Antibody variants against UPF0147 protein JJE19_06225

Target, UPF0147 protein JJE19_06225: MKVADKEEIVKKCTEMLEELMGDITVPRNIRRSTSAVKNKLLNGDDPLAVRVATVISDLDELTANPNVPSHTRALVWSIVSQLETIAVDE

Starting antibody Fv, with heavy and light chains each numbered sequentially: VH: EVQLVQSGAEVKKPGSSVKVSCKASGGTSNFYVISWVRQAPGQGLEWMGGILIFLGTPNYAQKFQGRVTITADESTSTAYMELSSLRSEDTAVYYCARSDFGHIFLLGSWGQGTLVTVSS VL: NFMLTQPHSVSESPGKTVTISCTRSSGSIGSPDVYWYQQRPGSAPTTVIYRNTNRPSGVPDRFSGSIDSSSNSASLTISGLKTEDEADYYCQSDLDNGIILVFGGGTKLTVL

Modelled complex:
Amino acid sequence: MKVADKEEIVKKCTEMLEELMGDITVPRNIRRSTSAVKNKLLNGDDPLAVRVATVISDLDELTANPNVPSHTRALVWSIVSQLETIAVDE
Amino acid sequence: EVQLVQSGAEVKKPGSSVKVSCKASGGTSNFYVISWVRQAPGQGLEWMGGILIFLGTPNYAQKFQGRVTITADESTSTAYMELSSLRSEDTAVYYCARSDFGHIFLLGSWGQGTLVTVSS
Amino acid sequence: NFMLTQPHSVSESPGKTVTISCTRSSGSIGSPDVYWYQQRPGSAPTTVIYRNTNRPSGVPDRFSGSIDSSSNSASLTISGLKTEDEADYYCQSDLDNGIILVFGGGTKLTVL
């Protein structure tokens, strides 16, 4: 996978996380968790593959939370699916 | 007003593939799902799969896993459904339907349908 | 995976009330939500109920949706039945994890 493709995936996943952060139907603590995940994905010192693996782990834990709305869980899972294409390639 | 316009009817031979397009317009957000739903003559609706256009993330019904490929071109707001190894029982009207962000399980807008006929 | 089971057909006279059931084979009905669509011959489906009980703008208030946890079923009720209500009706729900949808088998409503 080309570097430009990985950066595009990260950019799009970040934009989706931002939409979840602004969704008032999502509980405040869940919105805060998605903000923390976005920050780890964008602002880490580690290589991209390591940051992506960490973020996937955090998002998996989030989807296991029974208080996460169904639509939020589905969208988070879609983000994880895309990020996994980066992690597997490295 | 959301509109979904599908590609035209197709006649295919058994063993071939078909690719149907669905172009979306008129929505207020780039965050939506396009689902593909088929209906054989005189039969019910059958969900085949869907794609979150913005991310390009497809999901498939287990029945169609391995035979269906759903893709998207976000720049043209177009989703595609390709069904391979066609058989006569794949003769159906194929619909695309749109689910908006916040209601991703609601098929709120539907295309006009595309008749695919599989015959020798 | 799960199935949604509907009666194959129902019929009733104009002005009366009809109820179409939708029974979920596994997992709880209503969470995930249930959606109802109307399809007239030769046309694409349109939404009549979303998220169990809500009507989209333009759908008459004689259409209502309900959930019965004890029978694990959803119902679409049409009161004041009109000949224009003659159509096929489908329930739909989803799996709790991922964007995976399932339709019921459909119910042909005949208005006699």
């Amino acid at each position: 996978m080309k570097v430009a493709d990985k950066e595009e995936i990260v950019k799009k996943c970040t934009e989706m996380l931002e939409e979840l952060m602004g969704d008032i139907t999502v509980p405040r603590n869940i919105r805060r968790s998605t903000s923390a995940v976005k920050n780890k994905l964008l602002n880490g010192d580690d290589p991209l593959a390591v940051r992506v693996a960490t973020v996937i782990s955090d998002l998996d834990e989030l989807t296991a939370n029974p208080n996460v709305p169904s639509h939020t869980r589905a969208l988070v899972w879609s983000i994880v699916s895309q990020l996994e294409t980066i992690a597997v390639d490295e | 007003e959301v509109q979904l316009v599908q590609s035209g009817a197709e006649v295919k031979k058994p063993g071939s593939s078909v690719k149907v397009s669905c172009k979306a317009s008129g929505g207020t957000s780039n965050f939506y799902v396009i689902s593909w739903v088929r209906q054989a003559p005189g039969q019910g609706l059958e969900w085949m799969g869907g794609i979150l256009i913005f991310l390009g993330t497809p999901n498939y019904a287990q029945k169609f896993q391995g035979r269906v490929t759903i893709t998207a071109d976000e720049s043209t707001s177009t989703a595609y459904m390709e069904l391979s190894s066609l058989r006569s029982e794949d003769t159906a009207v194929y619909y695309c339907a749109r689910s908006d962000f916040g209601h991703i399980f609601l098929l709120g807008s539907w295309g006009q349908g595309t008749l695919v006929t599989v015959s020798s | 995976n799960f199935m949604l089971t509907q009666p194959h057909s129902v019929s009733e006279s104009p002005g009366k009330t009809v109820t179409i059931s939708c029974t979920r084979s596994s997992g709880s009905i209503g969470s995930p939500d249930v959606y109802w669509y109307q399809q007239r011959p030769g046309s694409a489906p349109t939404t009549v109920i979303y998220r169990n009980t809500n009507r989209p703008s333009g759908v008459p208030d004689r259409f209502s949706g309900s959930i019965d946890s004890s029978s694990n079923s959803a119902s679409l009720t049409i009161s004041g039945l009109k000949t224009e209500d003659e159509a096929d009706y489908y329930c739909q729900s989803d799996l709790d994890n991922g964007i995976i949808l399932v339709f019921g088998g459909g119910t042909k409503l005949t208005v006699l």

Nothing here is measured at the bench: every structure and outcome is a computed prediction.

1. Is the combination of heavy F54E, heavy T57G and light I99L beneficial, detrimental or neutral? Result: Strongly detrimental, by prediction. In the starting design, heavy F54 lies against target K12 and E15, heavy T57 hydrogen-bonds to target S78 and Q82, and light I99 grazes target A74 and S78. The variant cannot be placed reliably on the target. Glutamate may be repelled by target E15, and glycine has no side chain for hydrogen bonding, but their effects cannot be separated. The starting design remains the current lead.

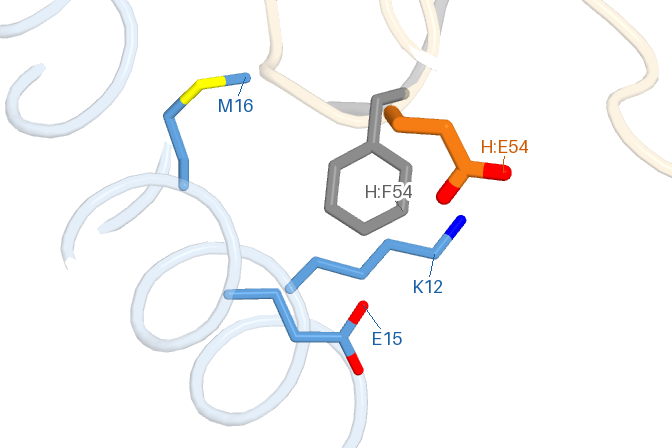
Heavy F54E laid onto the earlier design's pose near target K12, E15 and M16, with the old side chain gray, the new one orange and target residues blue. Each close-up shows one of several predicted models, with close polar atoms joined by dashes; the text counts only contacts that most of the models share.

2. Do heavy F31L and heavy N59Q make the antibody bind better? Result: No, predicted binding is much worse. Heavy F31 rests on target M16 and E19, while heavy N59 only brushes target W77. With both replaced, no dependable binding arrangement emerges, so it is unclear which change does the harm.

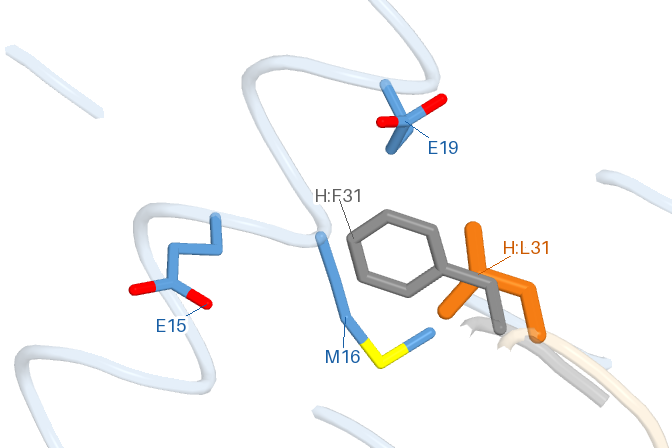
Heavy F31L beside target E15, M16 and E19.

3. How does heavy F54Q alone change affinity for the target? Result: It is predicted to lower it sharply. Heavy F54, in CDR-H2, packs against target K12 and E15 and makes a backbone hydrogen bond to that lysine. With glutamine, the antibody's position becomes uncertain. The ring probably covers the nonpolar stems of these charged residues in a way that a flexible, polar side chain cannot.

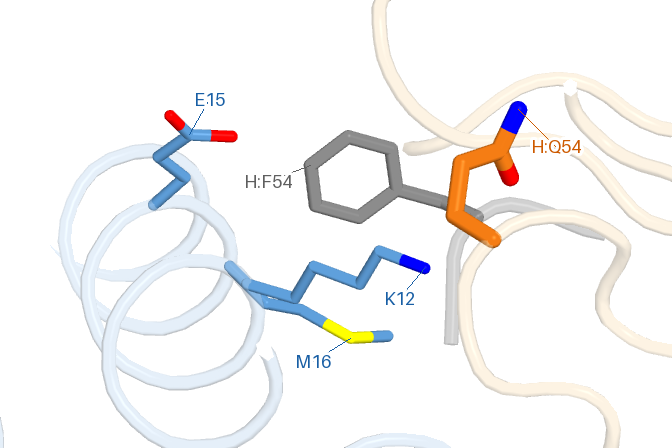
Heavy F54Q beside target K12, E15 and M16.

4. Does heavy F101Y strengthen or weaken the complex? Result: It strengthens the modelled complex. Heavy F101, in CDR-H3, contacts target M16, E19 and L75. Tyrosine leaves target M16, keeps the other contacts and reaches target L20, D23 and H71, forming a hydrogen bond to D23. The likely benefit here is a hydroxyl that pairs with the carboxylate while the ring stays packed. This variant becomes the current lead.

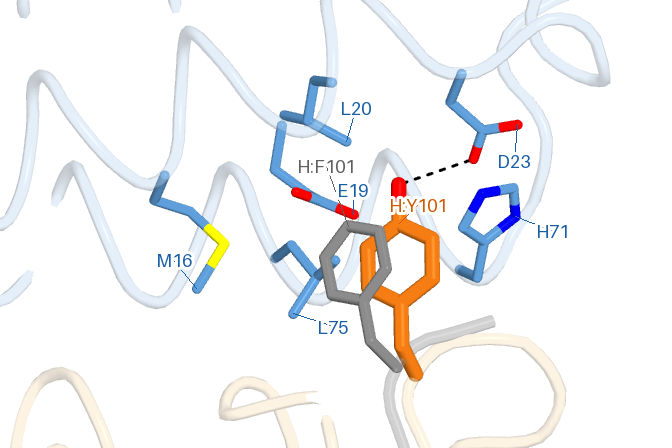
Heavy F101Y among target M16, E19, L20, D23, H71 and L75.

5. Which label fits heavy Y101F with heavy G102R: beneficial, detrimental or neutral? Result: Detrimental, according to the prediction. Restoring phenylalanine removes the hydrogen bond to target D23, while heavy R102 forms a salt bridge to that residue where glycine had no lasting contact. Heavy L55 gains packing against target Q82, and heavy L52 loses it against target L75. In this setting the gains apparently do not cover the losses, and the current lead stands.

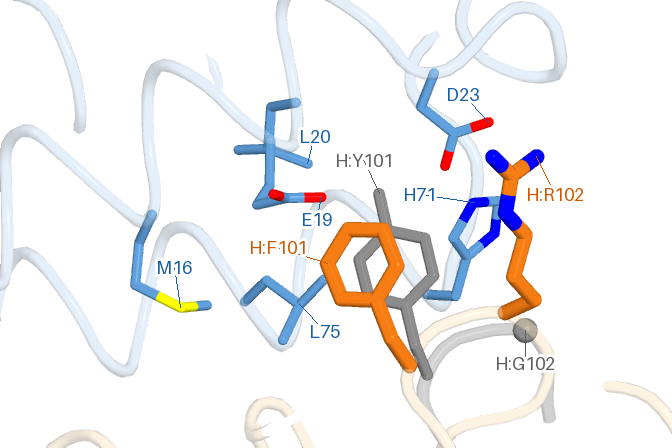
Heavy Y101F and G102R near target M16, E19, L20, D23 and L75.

6. Do heavy T57F, heavy I104N and light N97Y improve binding? Result: No, it is expected to be far worse. In the current lead, heavy T57 hydrogen-bonds to target S78 and Q82, heavy I104 sits against target H71, and light N97 skims target W77. The variant gives no trustworthy complex. Phenylalanine lacks threonine's hydroxyl and asparagine offers less nonpolar surface than isoleucine, so either could contribute, as could the bulkier tyrosine.

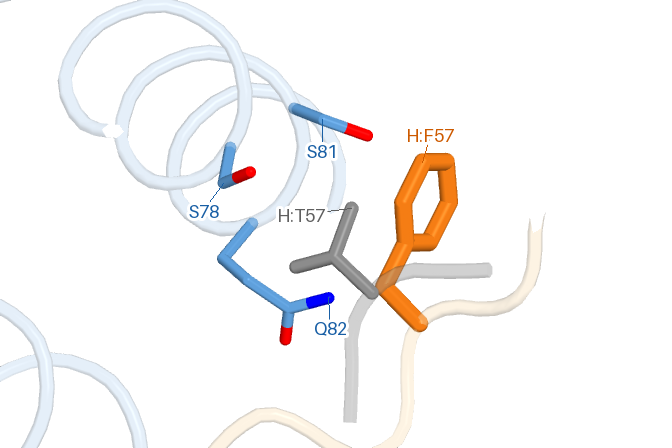
Heavy T57F beside target S78, S81 and Q82.

7. How do heavy G102R and light D94E affect affinity? Result: They are predicted to raise it. Heavy position 102 has no persistent target contact before or after, and the longer light E94 only just reaches target S70. Nearby in CDR-L3, light D96 gains contact with target R73, while heavy L52 loses its packing against target L75. The light loop may settle more favorably, but the contacts explain little. Both changes are carried into the current lead.

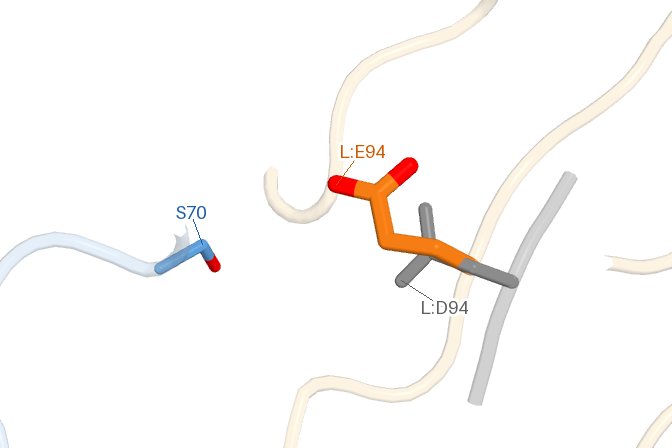
Light D94E beside target S70.

8. Do heavy F31L, heavy Y101E and light N97L strengthen or weaken the complex? Result: They greatly weaken it in the prediction. The changes remove the heavy F31 ring from target M16 and E19 and the heavy Y101 ring from target E19, D23 and L75, whereas light N97 has only a marginal contact with target W77 to lose. The new arrangement is unresolved. Repulsion between heavy E101 and the acidic target E19 and D23 is plausible, though not tested alone.

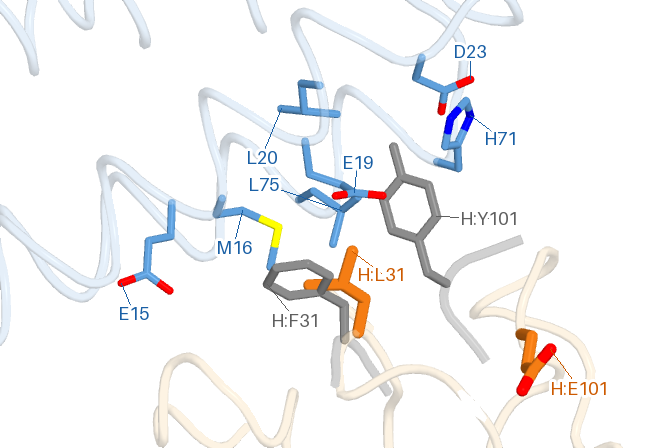
Heavy Y101E and F31L laid onto the earlier design's pose near target M16, E19, D23 and L75.

9. Are heavy F54L and light G98L together beneficial, detrimental or neutral? Result: The computed effect is strongly detrimental. Heavy L54 keeps the contacts with target K12 and E15 and adds M16, while light L98 loses glycine's faint contacts with target A74 and W77. Elsewhere, heavy L55 trades target C13 and I79 for Q82, heavy T57 loses its hydrogen bond to the target S78 backbone, and heavy F31 and R102 reach target L75 and D23, respectively. These mixed shifts do not clearly explain so large a drop.

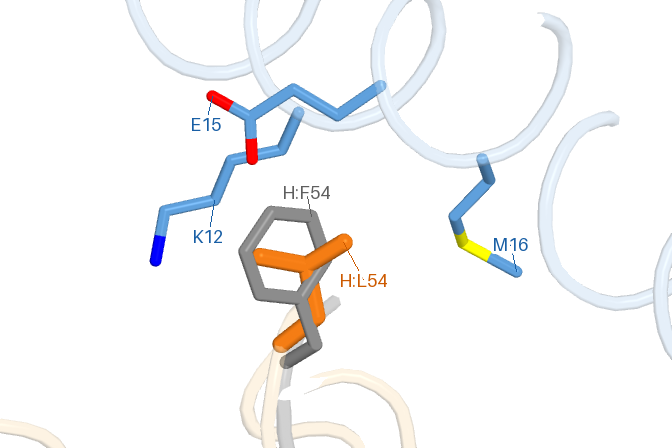
Heavy F54L beside target K12, E15 and M16.

10. Does the antibody bind better with heavy L52Q, heavy F105Y and light P32T? Result: No, modelled binding falls steeply. Heavy F105 nestles against target S70, H71 and A74. Heavy L52 lies just within reach of target M16, L75 and S78, as light P32 does of target S70. The variant has no reliable placement. Adding polar groups beside nonpolar target residues may be costly, and removing proline could loosen CDR-L1.

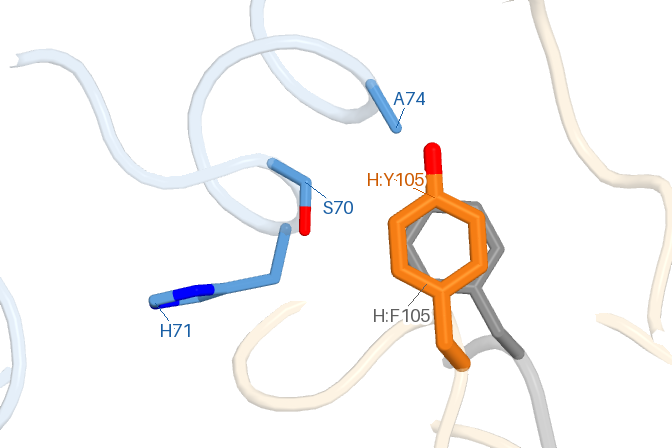
Heavy F105Y beside target S70, H71 and A74.

11. What do heavy F31I, heavy Y101F and light N97K do to affinity? Result: They are expected to raise it. Heavy I31 preserves the contacts with target M16 and E19. Heavy F101 gives up the hydrogen bond to target D23 and lies against target E19, L20 and L75. Light K97 turns a glancing contact with target W77 into packing, which suits a long, positive side chain beside an aromatic ring. Heavy F54, L55 and I104 also gain target M16, Q82 and L75, respectively. Heavy L55 and T57 lose the same contacts as in trial 9, so those appear dispensable. No single change can take the credit, and all three enter the current lead.

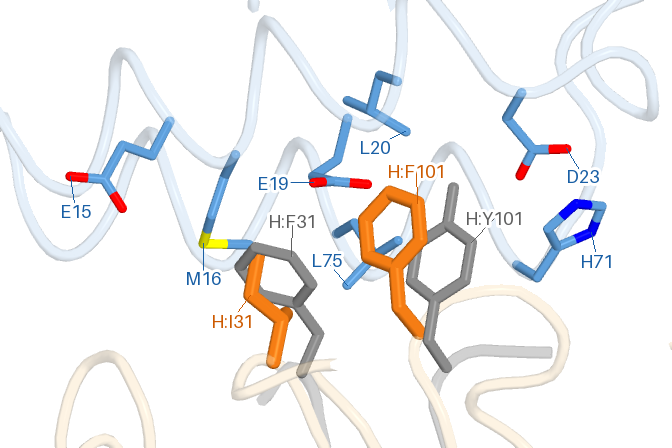
Heavy Y101F and F31I near target M16, E19, L20, D23 and L75.

12. Is the complex stronger or weaker with heavy I31E, heavy R102I and light K97I? Result: Much weaker, as modelled. In the current lead, heavy I31 meets target M16 and E19, heavy R102 meets target D23, and light K97 meets target W77. The variant's contacts cannot be assigned with confidence. Adding a negative charge and removing a positive one along the target's acidic stretch is a likely liability.

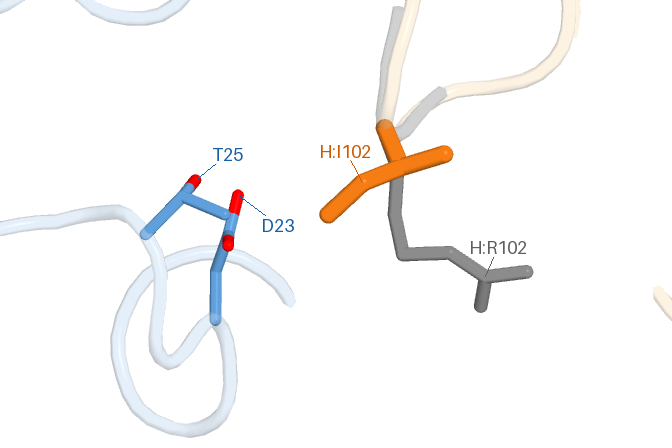
Heavy R102I beside target D23 and T25.

13. Is the set of heavy F101R, heavy R102G and light D96P beneficial, detrimental or neutral? Result: It is predicted to be highly detrimental. Heavy R101 makes salt bridges to target E19 and D23 but gives up the ring's packing against target L20 and L75, and heavy G102 no longer reaches target D23. Light P96 loses aspartate's hydrogen bond to target S70 and salt bridge to target R73, and light E94 also loses its bond to target S70. The new salt bridges and some added packing elsewhere seem unable to make up for this.

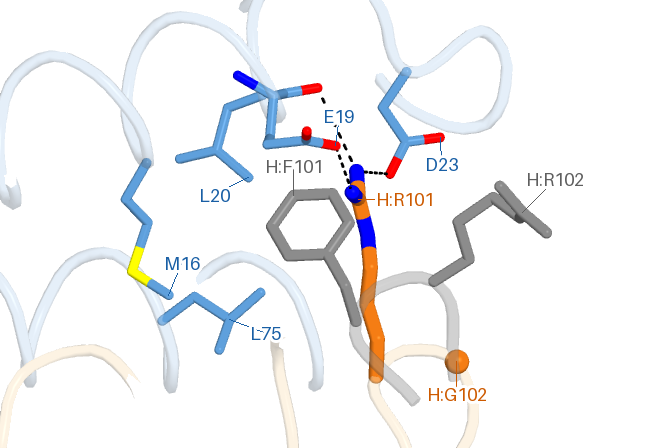
Heavy F101R and R102G near target M16, E19, L20, D23 and L75.

14. Do heavy F105Y and light I99L make binding tighter? Result: No, computed binding is worse. Tyrosine keeps the contacts with target S70, H71 and A74, and light L99 sits more firmly against target A74 than isoleucine does. However, light D96 loses its packing against target S70 and R73. That indirect loss may matter, since the contacts at the changed positions do not explain the decline.

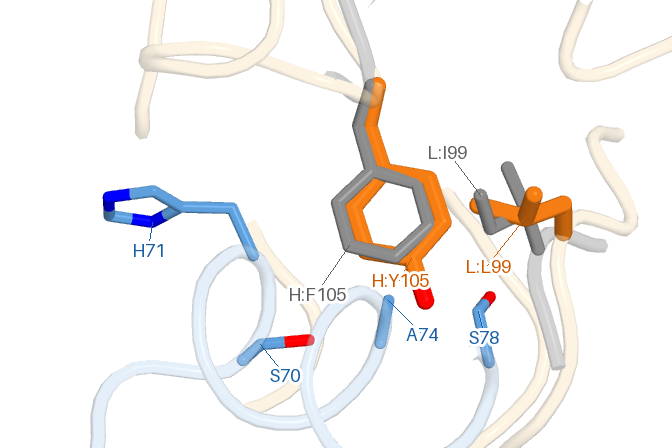
Heavy F105Y and light I99L near target S70, H71, A74 and S78.

15. How does affinity respond to heavy L52V, heavy F101V and light D96N? Result: It is predicted to fall. Heavy V52 retains only a faint contact with target M16, and heavy V101 no longer reaches target L20. Light N96 hydrogen-bonds to target R73 but lacks the salt bridge and the bond to target S70. Heavy I31 also loses target E19, while heavy L55 gains a backbone hydrogen bond to target Q82. Shorter side chains and the missing charge may both contribute.

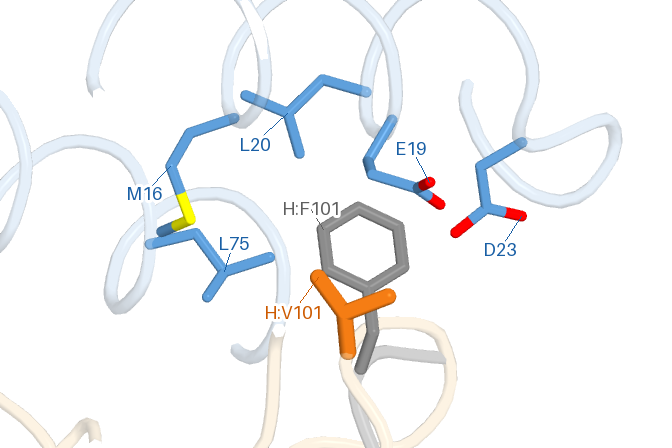
Heavy F101V near target M16, E19, L20, D23 and L75.

16. Do light D96H and light G98F strengthen or weaken the complex? Result: They weaken the predicted complex. Histidine merely grazes target R73, where aspartate forms a salt bridge and also hydrogen-bonds to target S70. Light F98, despite its bulk, only brushes target W77, much as glycine does. Losing the carboxylate is a plausible cause that fits trials 13 and 15, although no trial isolates it. The current lead is unchanged.

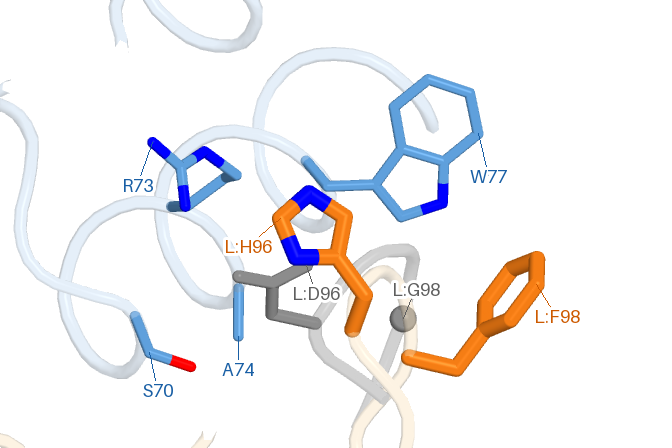
Light D96H and G98F near target S70, R73, A74 and W77.

The best design overall comes from trial 11 and is predicted to be far better than the start. It carries heavy F31I, heavy G102R, light D94E and light N97K, with heavy position 101 back at phenylalanine.

Final sequence: VH: EVQLVQSGAEVKKPGSSVKVSCKASGGTSNIYVISWVRQAPGQGLEWMGGILIFLGTPNYAQKFQGRVTITADESTSTAYMELSSLRSEDTAVYYCARSDFRHIFLLGSWGQGTLVTVSS VL: NFMLTQPHSVSESPGKTVTISCTRSSGSIGSPDVYWYQQRPGSAPTTVIYRNTNRPSGVPDRFSGSIDSSSNSASLTISGLKTEDEADYYCQSELDKGIILVFGGGTKLTVL

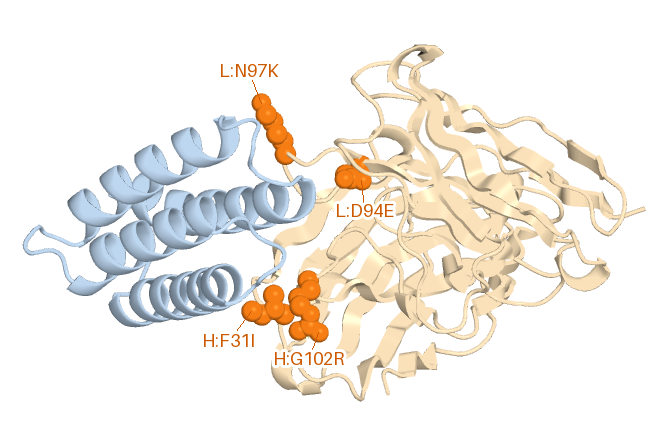
The whole final complex, with the target pale blue, the binder pale orange and side chains that differ from the start as orange spheres.

What does this target want from a binder? The predictions favor nonpolar heavy-chain residues across its helices. These include phenylalanine at heavy 54 against target K12, E15 and M16, phenylalanine or tyrosine at heavy 101 against target E19, L20 and L75, and phenylalanine at heavy 105 against target S70, H71 and A74. Heavy I31, L52, L55 and I104 fill in around target M16 and L75. Only heavy positions 54 and 101 are tested by single changes, so the other preferences are less certain.

Around that core, the predictions favor complementary charged and polar groups: heavy E74 by target K12, heavy R102 by target D23, light D96 by target R73, light E94 by target S70 and light K97 along target W77. They argue against acidic residues facing target E15, E19 and D23, against replacing the rings at heavy 54 and 101 with nonaromatic side chains, and against removing the negative charge at light 96.